# Editing a minibinder against a DUF3859 protein

The target is a DUF3859 domain-containing protein from a candidate division NC10 bacterium.

Target sequence: MKFAYFTNEPPAPGTLLYTAFRRNMPREVKEVSVRNPITFFYGIQQTGSLLNIQVRWINPDGVLARTSDQPMDQTREGALWTWQVDRLEQRDLAQPGVWVAELIVSGHRVGRYPLLVHPPGR

Starting binder sequence: MKMTIEEMLQEFKELIDEIAENGGKLSDEQRVRAFDLAFEIQEATKKSGDKELYERFAALFNRLMEVLFN

Co-folded model of the target and the binder:
Amino acid sequence: MKFAYFTNEPPAPGTLLYTAFRRNMPREVKEVSVRNPITFFYGIQQTGSLLNIQVRWINPDGVLARTSDQPMDQTREGALWTWQVDRLEQRDLAQPGVWVAELIVSGHRVGRYPLLVHPPGR
Amino acid sequence: MKMTIEEMLQEFKELIDEIAENGGKLSDEQRVRAFDLAFEIQEATKKSGDKELYERFAALFNRLMEVLFN
Repeated sequence: MKFAYFTNEPPAPGTLLYTAFRRNMPREVKEVSVRNPITFFYGIQQTGSLLNIQVRWINPDGVLARTSDQPMDQTREGALWTWQVDRLEQRDLAQPGVWVAELIVSGHRVGRYPLLVHPPGR
Repeated sequence: MKMTIEEMLQEFKELIDEIAENGGKLSDEQRVRAFDLAFEIQEATKKSGDKELYERFAALFNRLMEVLFN
């Protein structure tokens, strides 16, 4: 079981998920303006192993613009869920249109998440 | 709080049911209470060593996550 969405309010690194959510649940963002930062926030139910995670960012032309490889340690005691982020900086969203983040778990695409990127001035 | 694990599990379940009836939307009070209960139940079941109670808690927590994110 998993969740994934874009946000500007990612939890502090190293925080257990329920501790983070007690304090604040990050709001989902479905749209940003070009050249703004954005965070892809995702979590997976703990399996007790190390997972190979890849996040692929597809630009509005359908071209792979960025790949992030982030192993997820699902062995932490007391964690029912493990979460990570992949953040794009201001320079990375340089093109307006629909961007897609693809979440890949152990070589399998488990989701595609669209983000609408507006031209400057919105 | 002098609630038993069973009483905390029951309150947790009822709160999850309430959030589900509201389409996965929760108030600040519900959020704080839900995740406080999750912490307290997890600590109590870990201290007791009761695997059955822990599995019941884990199932409820996973149901909460499903309700929040579909």

Nothing here is measured: all structures and binding outcomes are a model's predictions.

## Step 1: R31->H, D36->W, F57->K

In the binder's second helix, R31 touches target F21 and M25 and hydrogen-bonds to the backbone of R22 and R23, while D36 forms a salt bridge with target R22. In the third helix, F57 meets target L80. How does the variant stack up against the starting design?

Prediction: Far behind, with no reliable bound pose. Histidine probably lacks arginine's reach, and tryptophan cannot form the salt bridge, though any of the edits could be responsible. The start remains the running best.

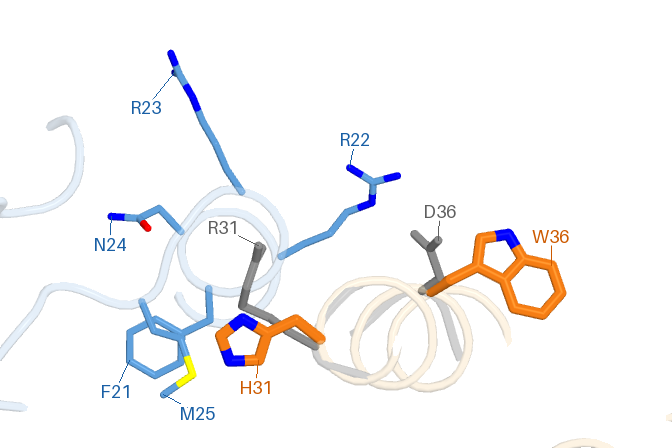
R31->H and D36->W are overlaid on the earlier pose near target F21 through M25, with old side chains gray, new ones orange and target residues blue. These views use one predicted model apiece and draw its polar contacts as dashes; the text goes by what most predictions agree on, which may be fewer bonds.

## Step 2: D36->A, F39->Y, F69->L

Binder D36 pairs with target R22, F39 rests against target Y18, and F69, late in the third helix, meets target F3, Y5 and F21. Which binds more strongly, the variant or the running best?

Prediction: The running best, by a wide margin. The model cannot place the variant with confidence. Losing the charge opposite target R22 is a plausible cause, although it is not tested alone.

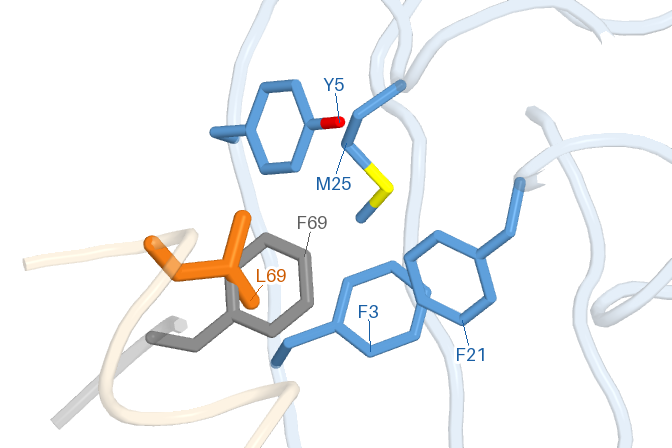
F69->L is shown beside target F3, Y5, F21 and M25.

## Step 3: L68->V, F69->Y

Binder L68 touches target M25, and its neighbor F69 sits against the target's aromatic F3, Y5 and F21. Is a shorter side chain at 68, with an added hydroxyl at 69, an upgrade?

Prediction: No, a large downgrade. V68 has no lasting contact, and Y69 keeps only target F21. Binder R31 also shifts, losing target M25 and its bond to R23 while gaining contact with R22 and N24. The hydroxyl may suit this nonpolar patch poorly, and valine may be too short.

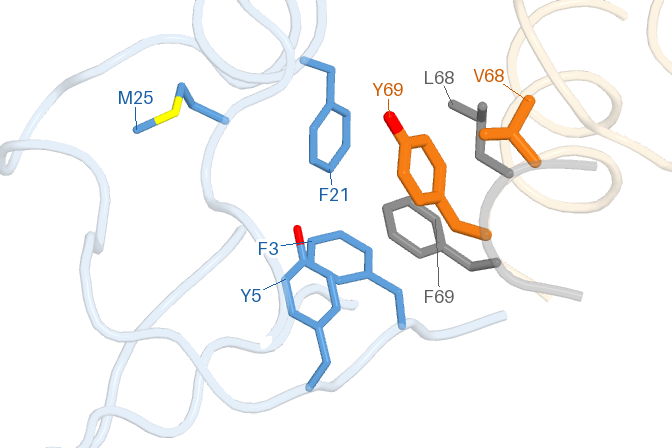
F69->Y and L68->V appear with target F3, Y5, F21 and M25.

## Step 4: E66->D, F69->L

Both edits shrink third-helix side chains: E66 lies against target M1, and F69 against target F3, Y5 and F21. In the model, do they tighten or loosen the complex?

Prediction: Neither appreciably, so the running best stays. D66 still reaches target M1, and L69 keeps target F3 and F21 while losing Y5. Leucine seems an adequate hydrophobic substitute, which points suspicion in step 2 toward D36->A or F39->Y.

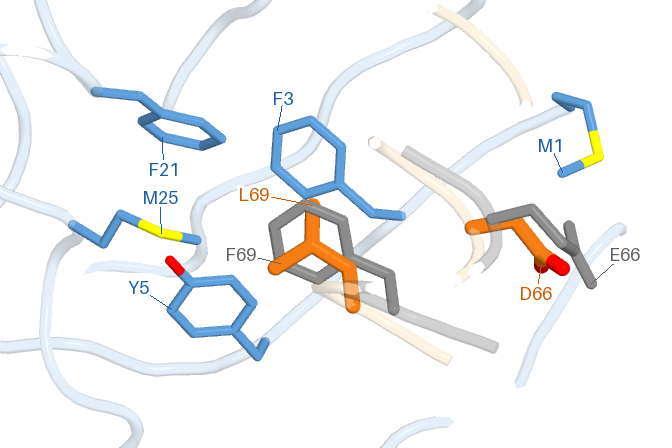
F69->L and E66->D are drawn with target M1, F3, Y5 and F21.

## Step 5: Y54->F, F61->Y, E66->Q

Along the binder's third helix, Y54 grazes target L80, F61 nestles against target Y18, L80 and W81, and E66 meets target M1. For binding, is this variant an improvement or a regression?

Prediction: Neither; it performs about on par and is not kept. Y61 and Q66 retain their partners. Binder F54 and A58 now press on target L80, but binder Q42 loses its hydrogen bond to target Y18, so gains and losses may cancel.

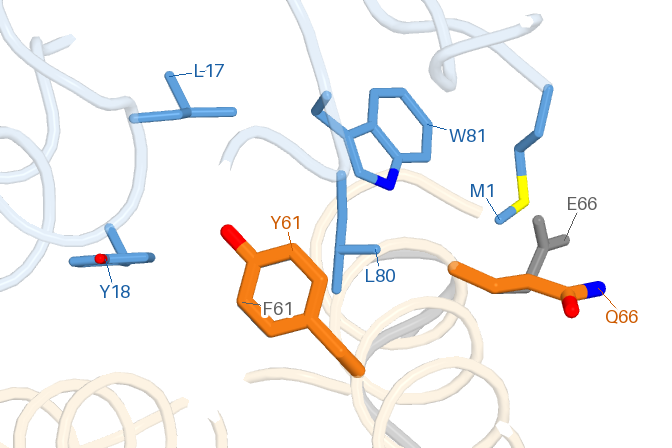
F61->Y and E66->Q are seen near target M1, Y18, L80 and W81.

## Step 6: L26->M, F35->L, N62->G

Binder L26, in a loop, touches target M25, and F35, in the second helix, lies against target Y18, F21 and R22. Binder N62 contacts target M1 and Q45 and hydrogen-bonds to W81. How does this variant compare with the running best?

Prediction: Far behind it, and without a dependable pose. Leucine may cover less surface than the ring did, while glycine removes a hydrogen-bonding side chain and tends to destabilize helices.

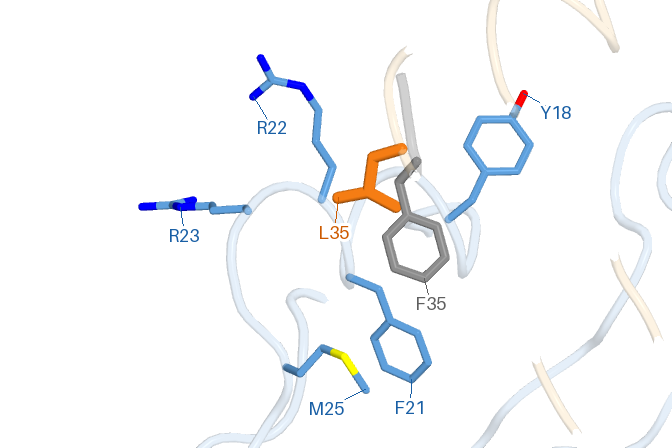
F35->L is superimposed on the earlier pose beside target Y18, F21 and R22.

## Step 7: R31->Y, F35->V, F39->L

These edits run along one face of the second helix. R31 bonds to the target backbone at R22 and R23, F35 meets target Y18, F21 and R22, and F39 also touches Y18. Which ranks as the stronger binder, variant or running best?

Prediction: The running best, by far. No convincing complex emerges for the variant. Giving up two broad rings along with arginine's hydrogen-bond donors probably strips too much from this face.

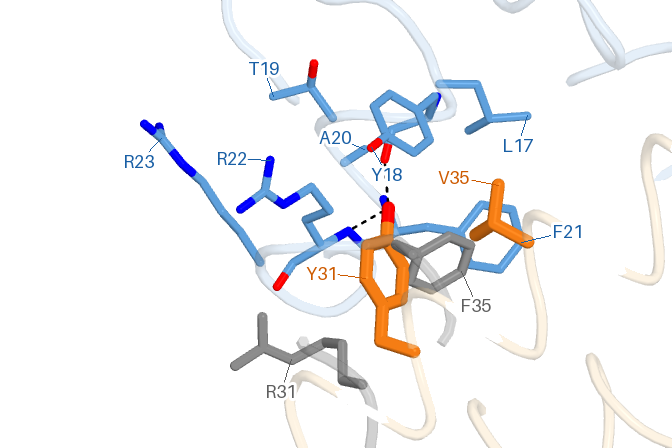
R31->Y and F35->V are shown along target L17 through R23.

## Step 8: F35->I, K46->L, E66->M

Binder F35 contacts target Y18, F21 and R22, and E66 touches target M1. K46, late in the binder's second helix, has no consistent partner. Is this set an upgrade?

Prediction: No, a steep downgrade, and the binder's placement is uncertain. Leucine, valine and isoleucine at 35 all accompany large predicted losses. That suggests the site needs an aromatic ring, although each replacement comes with other edits.

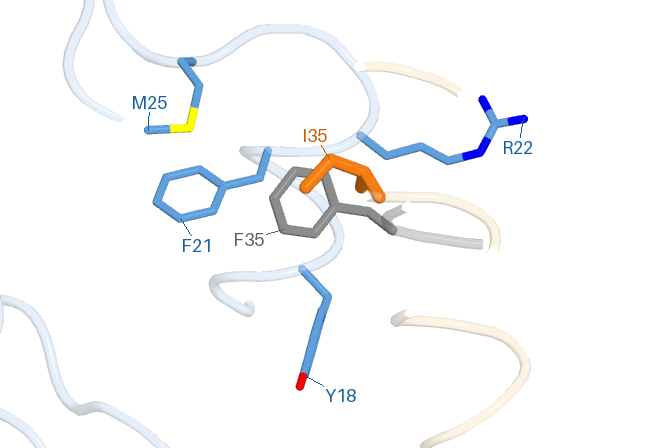
F35->I appears among target Y18, F21, R22 and M25.

## Step 9: D36->Y, M65->D

Binder D36 supplies the salt bridge to target R22. In the third helix, M65 fits among target F3, L17, F21 and W81. Do these edits tighten or loosen the modelled complex?

Prediction: They loosen it greatly, leaving no trustworthy pose. Burying aspartate among nonpolar side chains probably costs it its surrounding water with little in return, and tyrosine at 36 forfeits the charge pair.

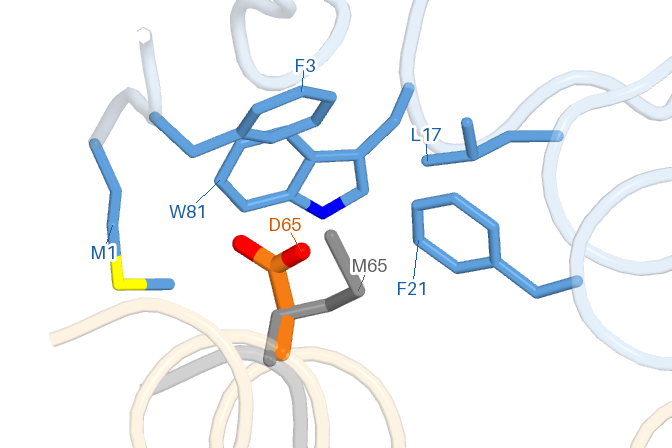
M65->D is laid onto the earlier pose amid target F3, L17, F21 and W81.

## Step 10: Q42->Y, Y54->H

In the binder's second helix, Q42 hydrogen-bonds to target Y18 and to the backbone of G78, a target loop residue it also rests against. Binder Y54 only brushes target L80. Is the variant an improvement or a regression?

Prediction: An improvement, and both edits enter the running best. Y42 keeps the bond and contact with target G78, and lies against Y18 instead of bonding to it. H54 remains marginal at target L80. A ring that adds surface while retaining a polar tip may help, but neither edit is isolated.

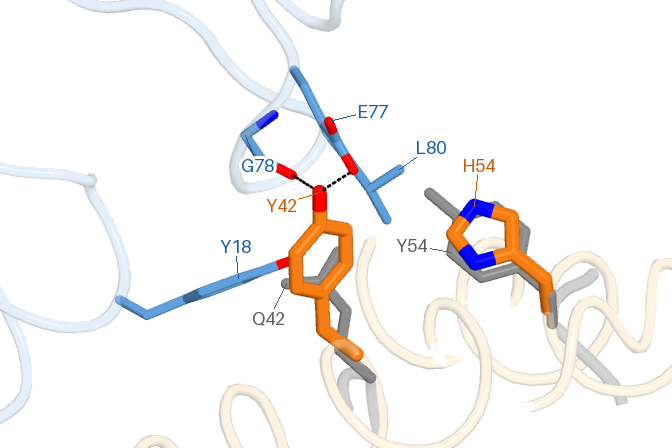
Q42->Y and Y54->H are drawn with target Y18, E77, G78 and L80.

## Step 11: V32->D, Y42->F, A58->T

Binder V32, in the second helix, skims target R22. Y42 touches target Y18 and G78, bonding to the latter's backbone, and binder A58 sits against target L80. Where does the variant stand against the running best?

Prediction: Far behind it. F42 adds contact with target L80 but loses the backbone bond, while D32 and T58 hardly reach their partners. Binder R31 loses target F21 and R23, and binder N62 loses target Q45. The missing hydroxyl or the extra bulk at 58 may shift the whole binder.

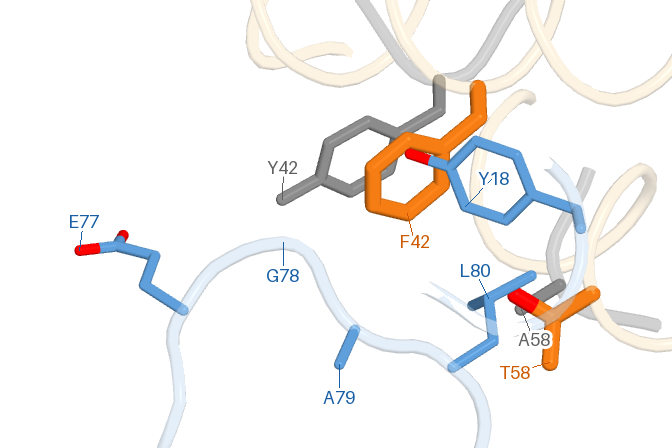
Y42->F and A58->T are shown near target Y18, G78 and L80.

## Step 12: F57->L, F69->M

In the running best, F57 contacts target Y18 and L80, and F69 contacts target F3, Y5, F21 and M25. With both rings replaced, which design binds more strongly?

Prediction: The running best does. L57 retains only target L80, and M69 only target F3 and F21. Reduced packing may contribute, but L69 has those same partners in step 4 without a clear penalty, so contacts alone do not settle the cause.

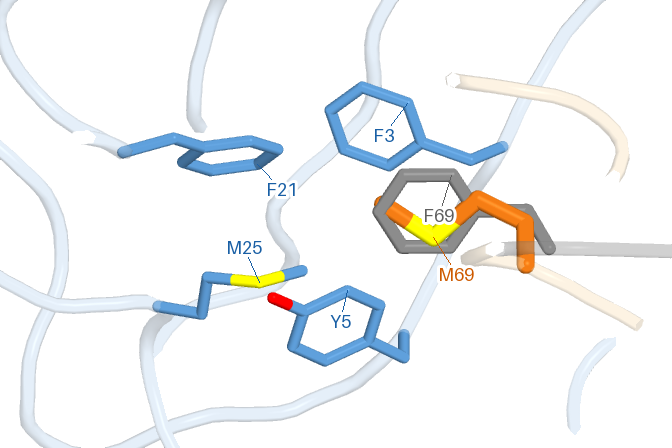
F69->M is seen beside target F3, Y5, F21 and M25.

## Step 13: V32->A, Y42->M, F57->A

Binder V32 grazes target R22, Y42 meets target Y18 and bonds to G78, and F57 spans target Y18 and L80. Is trimming all three an upgrade?

Prediction: No, a downgrade. A32 stays peripheral, A57 has no stable contact, and M42 touches target Y18 and L80 without the G78 bond. As in step 11, losing that bond may matter, as may the space left at 57.

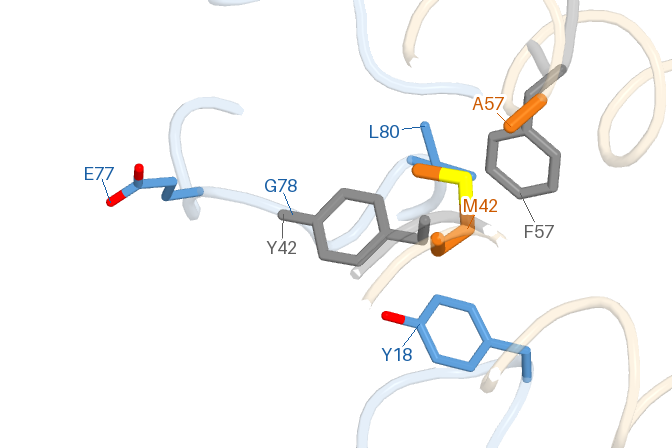
Y42->M and F57->A appear with target Y18, E77, G78 and L80.

## Step 14: V32->I, H54->Y, F57->L

Binder V32 and H54 make only glancing contact with target R22 and L80, respectively, while F57 rests on target Y18 and L80. Do the edits, which restore the original residue at 54, tighten or loosen the computed complex?

Prediction: They tighten it, and all three join the running best. Y54 now settles against target L80, L57 keeps L80 but loses target Y18, and I32 stays at the margin. Tyrosine and leucine may fit around L80 better as a pair. The result also shows that position 57 need not be aromatic.

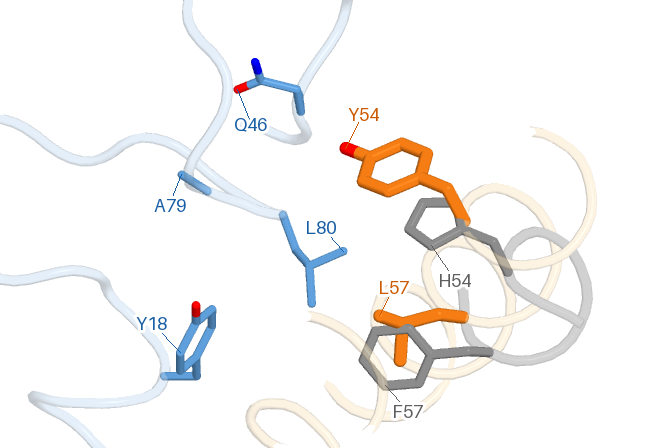
F57->L and H54->Y are drawn near target Y18, Q46, A79 and L80.

## Step 15: D36->E, N62->R, L68->F

Binder D36 pairs with target R22, N62 touches target M1 and Q45 and bonds to W81, and L68 meets target M25. Is enlarging all three an improvement or a regression?

Prediction: A severe regression, with no well-defined pose. Glutamate preserves the charge at 36, so that charge alone is not enough. Arginine may be too long for asparagine's site, though extra size at either other position could also interfere.

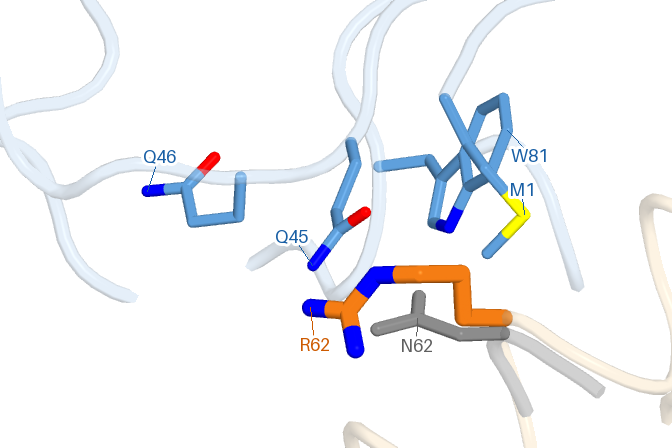
N62->R is overlaid on the earlier pose near target M1, Q45, Q46 and W81.

## Step 16: Y42->F, M65->H, E66->K

Binder Y42 touches target Y18 and bonds to G78, M65 contacts target F3, F21 and W81, and E66 meets target M1. How does this variant stack up against the running best?

Prediction: Far behind it; the model finds no secure placement. Polar histidine probably suits the hydrophobic site at 65 poorly, echoing aspartate in step 9. The lost hydroxyl at 42 and reversed charge at 66 may add to the cost.

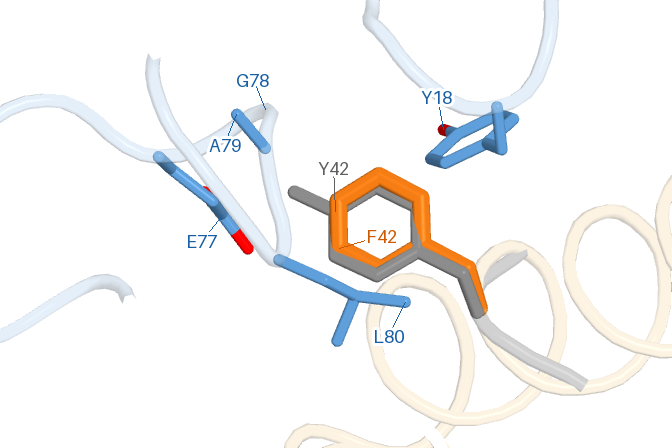
Y42->F is superimposed on the earlier pose beside target Y18 and E77 through L80.

## Step 17: Y42->Q, S48->A

Binder Y42, which lies against target Y18 and bonds to G78, returns to glutamine. S48, late in the second helix, makes no regular target contact. Which binds more strongly, the variant or the running best?

Prediction: Neither; they look roughly equivalent, and the running best stands. Q42 hydrogen-bonds to target Y18 and the G78 backbone, while A48 stays off the interface. Hydrogen bonding may therefore matter more at 42 than a ring, a caution against crediting tyrosine alone for step 10.

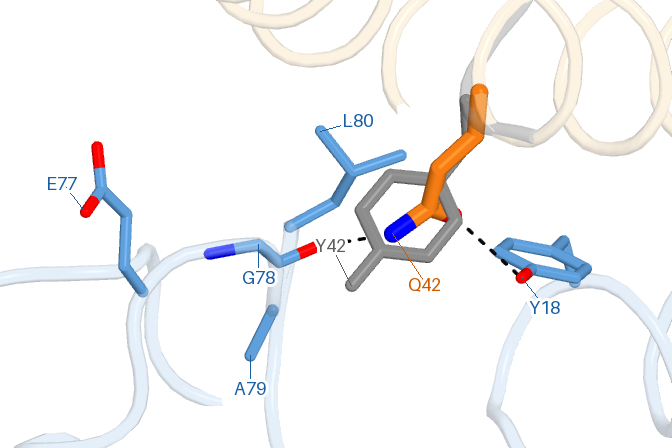
Y42->Q is shown with target Y18, E77, G78 and L80.

## Step 18: D36->R, L57->E

Binder D36 forms the salt bridge with target R22, and L57 leans on target L80. Is reversing one charge and introducing another an upgrade?

Prediction: No, a major downgrade, with the pose unresolved. Arginine at 36 would likely repel target R22, and glutamate is a poor partner for the target's nonpolar L80. Either could account for the result.

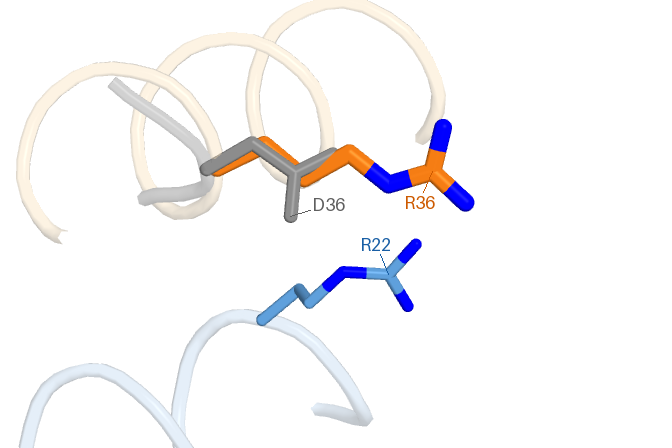
D36->R is laid onto the earlier pose opposite target R22.

## Step 19: S48->A, L53->A, E66->D

Binder S48 and L53, in the second and third helices, have no persistent target contacts, while E66 rests against target M1. In the model, do these edits tighten or loosen the complex?

Prediction: They tighten it, and all three are kept. A48 and A53 remain off the interface, D66 only brushes target M1, and binder A38 gains contact with target Y18. The edited residues' contacts do not explain the gain. Alanine favors helices and might subtly change how these two sit together.

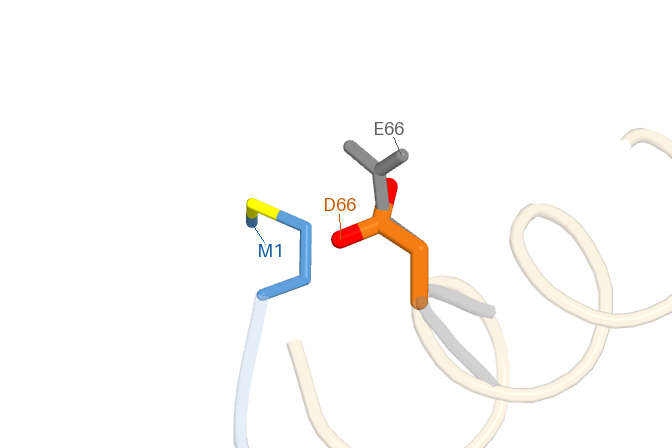
E66->D appears next to target M1.

## The final design

Step 19 gives the overall best design, predicted to bind far better than the start and modelled with a confident interface. It carries V32->I, Q42->Y, S48->A, L53->A, F57->L and E66->D. In this structure, binder Y42 hydrogen-bonds to target E77 while still touching G78.

Final binder sequence: MKMTIEEMLQEFKELIDEIAENGGKLSDEQRIRAFDLAFEIYEATKKAGDKEAYERLAALFNRLMDVLFN

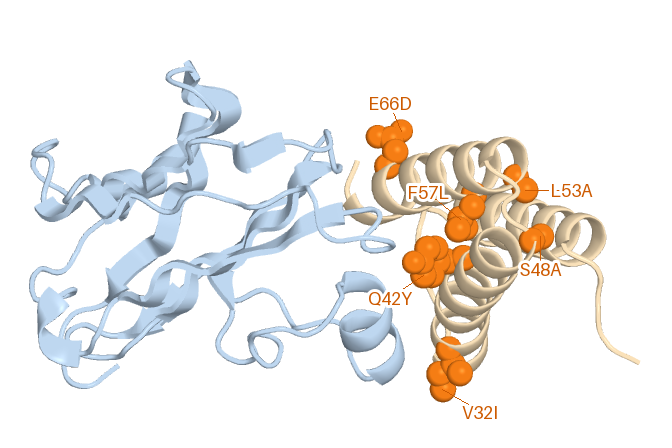
The whole final complex has the target in pale blue, the binder in pale orange and side chains that differ from the start as orange spheres.

## What this target wants from a binder

The predictions favor a broad hydrophobic face across the binder's second and third helices. Binder F35, F39 and F61 gather around target Y18, and binder M65 fits among target F3, L17, F21 and W81. Binder F69 covers the target's F3, Y5 and F21 patch, where leucine also appears tolerable. Binder Y54 and L57 make a favored pair against target L80.

They also favor specific polar anchors: arginine at 31 for the target backbone from F21 to R23, aspartate at 36 for target R22, asparagine at 62 for target W81, and tyrosine or glutamine at 42 for the target loop at E77 and G78.

Because every step combines edits, warnings about single positions are inferences. The predictions disfavor variants with aliphatic residues at 35, a lost or reversed charge at 36, no hydrogen-bonding group at 42, a charge at 57, a polar residue at 65 or tyrosine at 69, as well as those that replace binder R31, N62 or L68.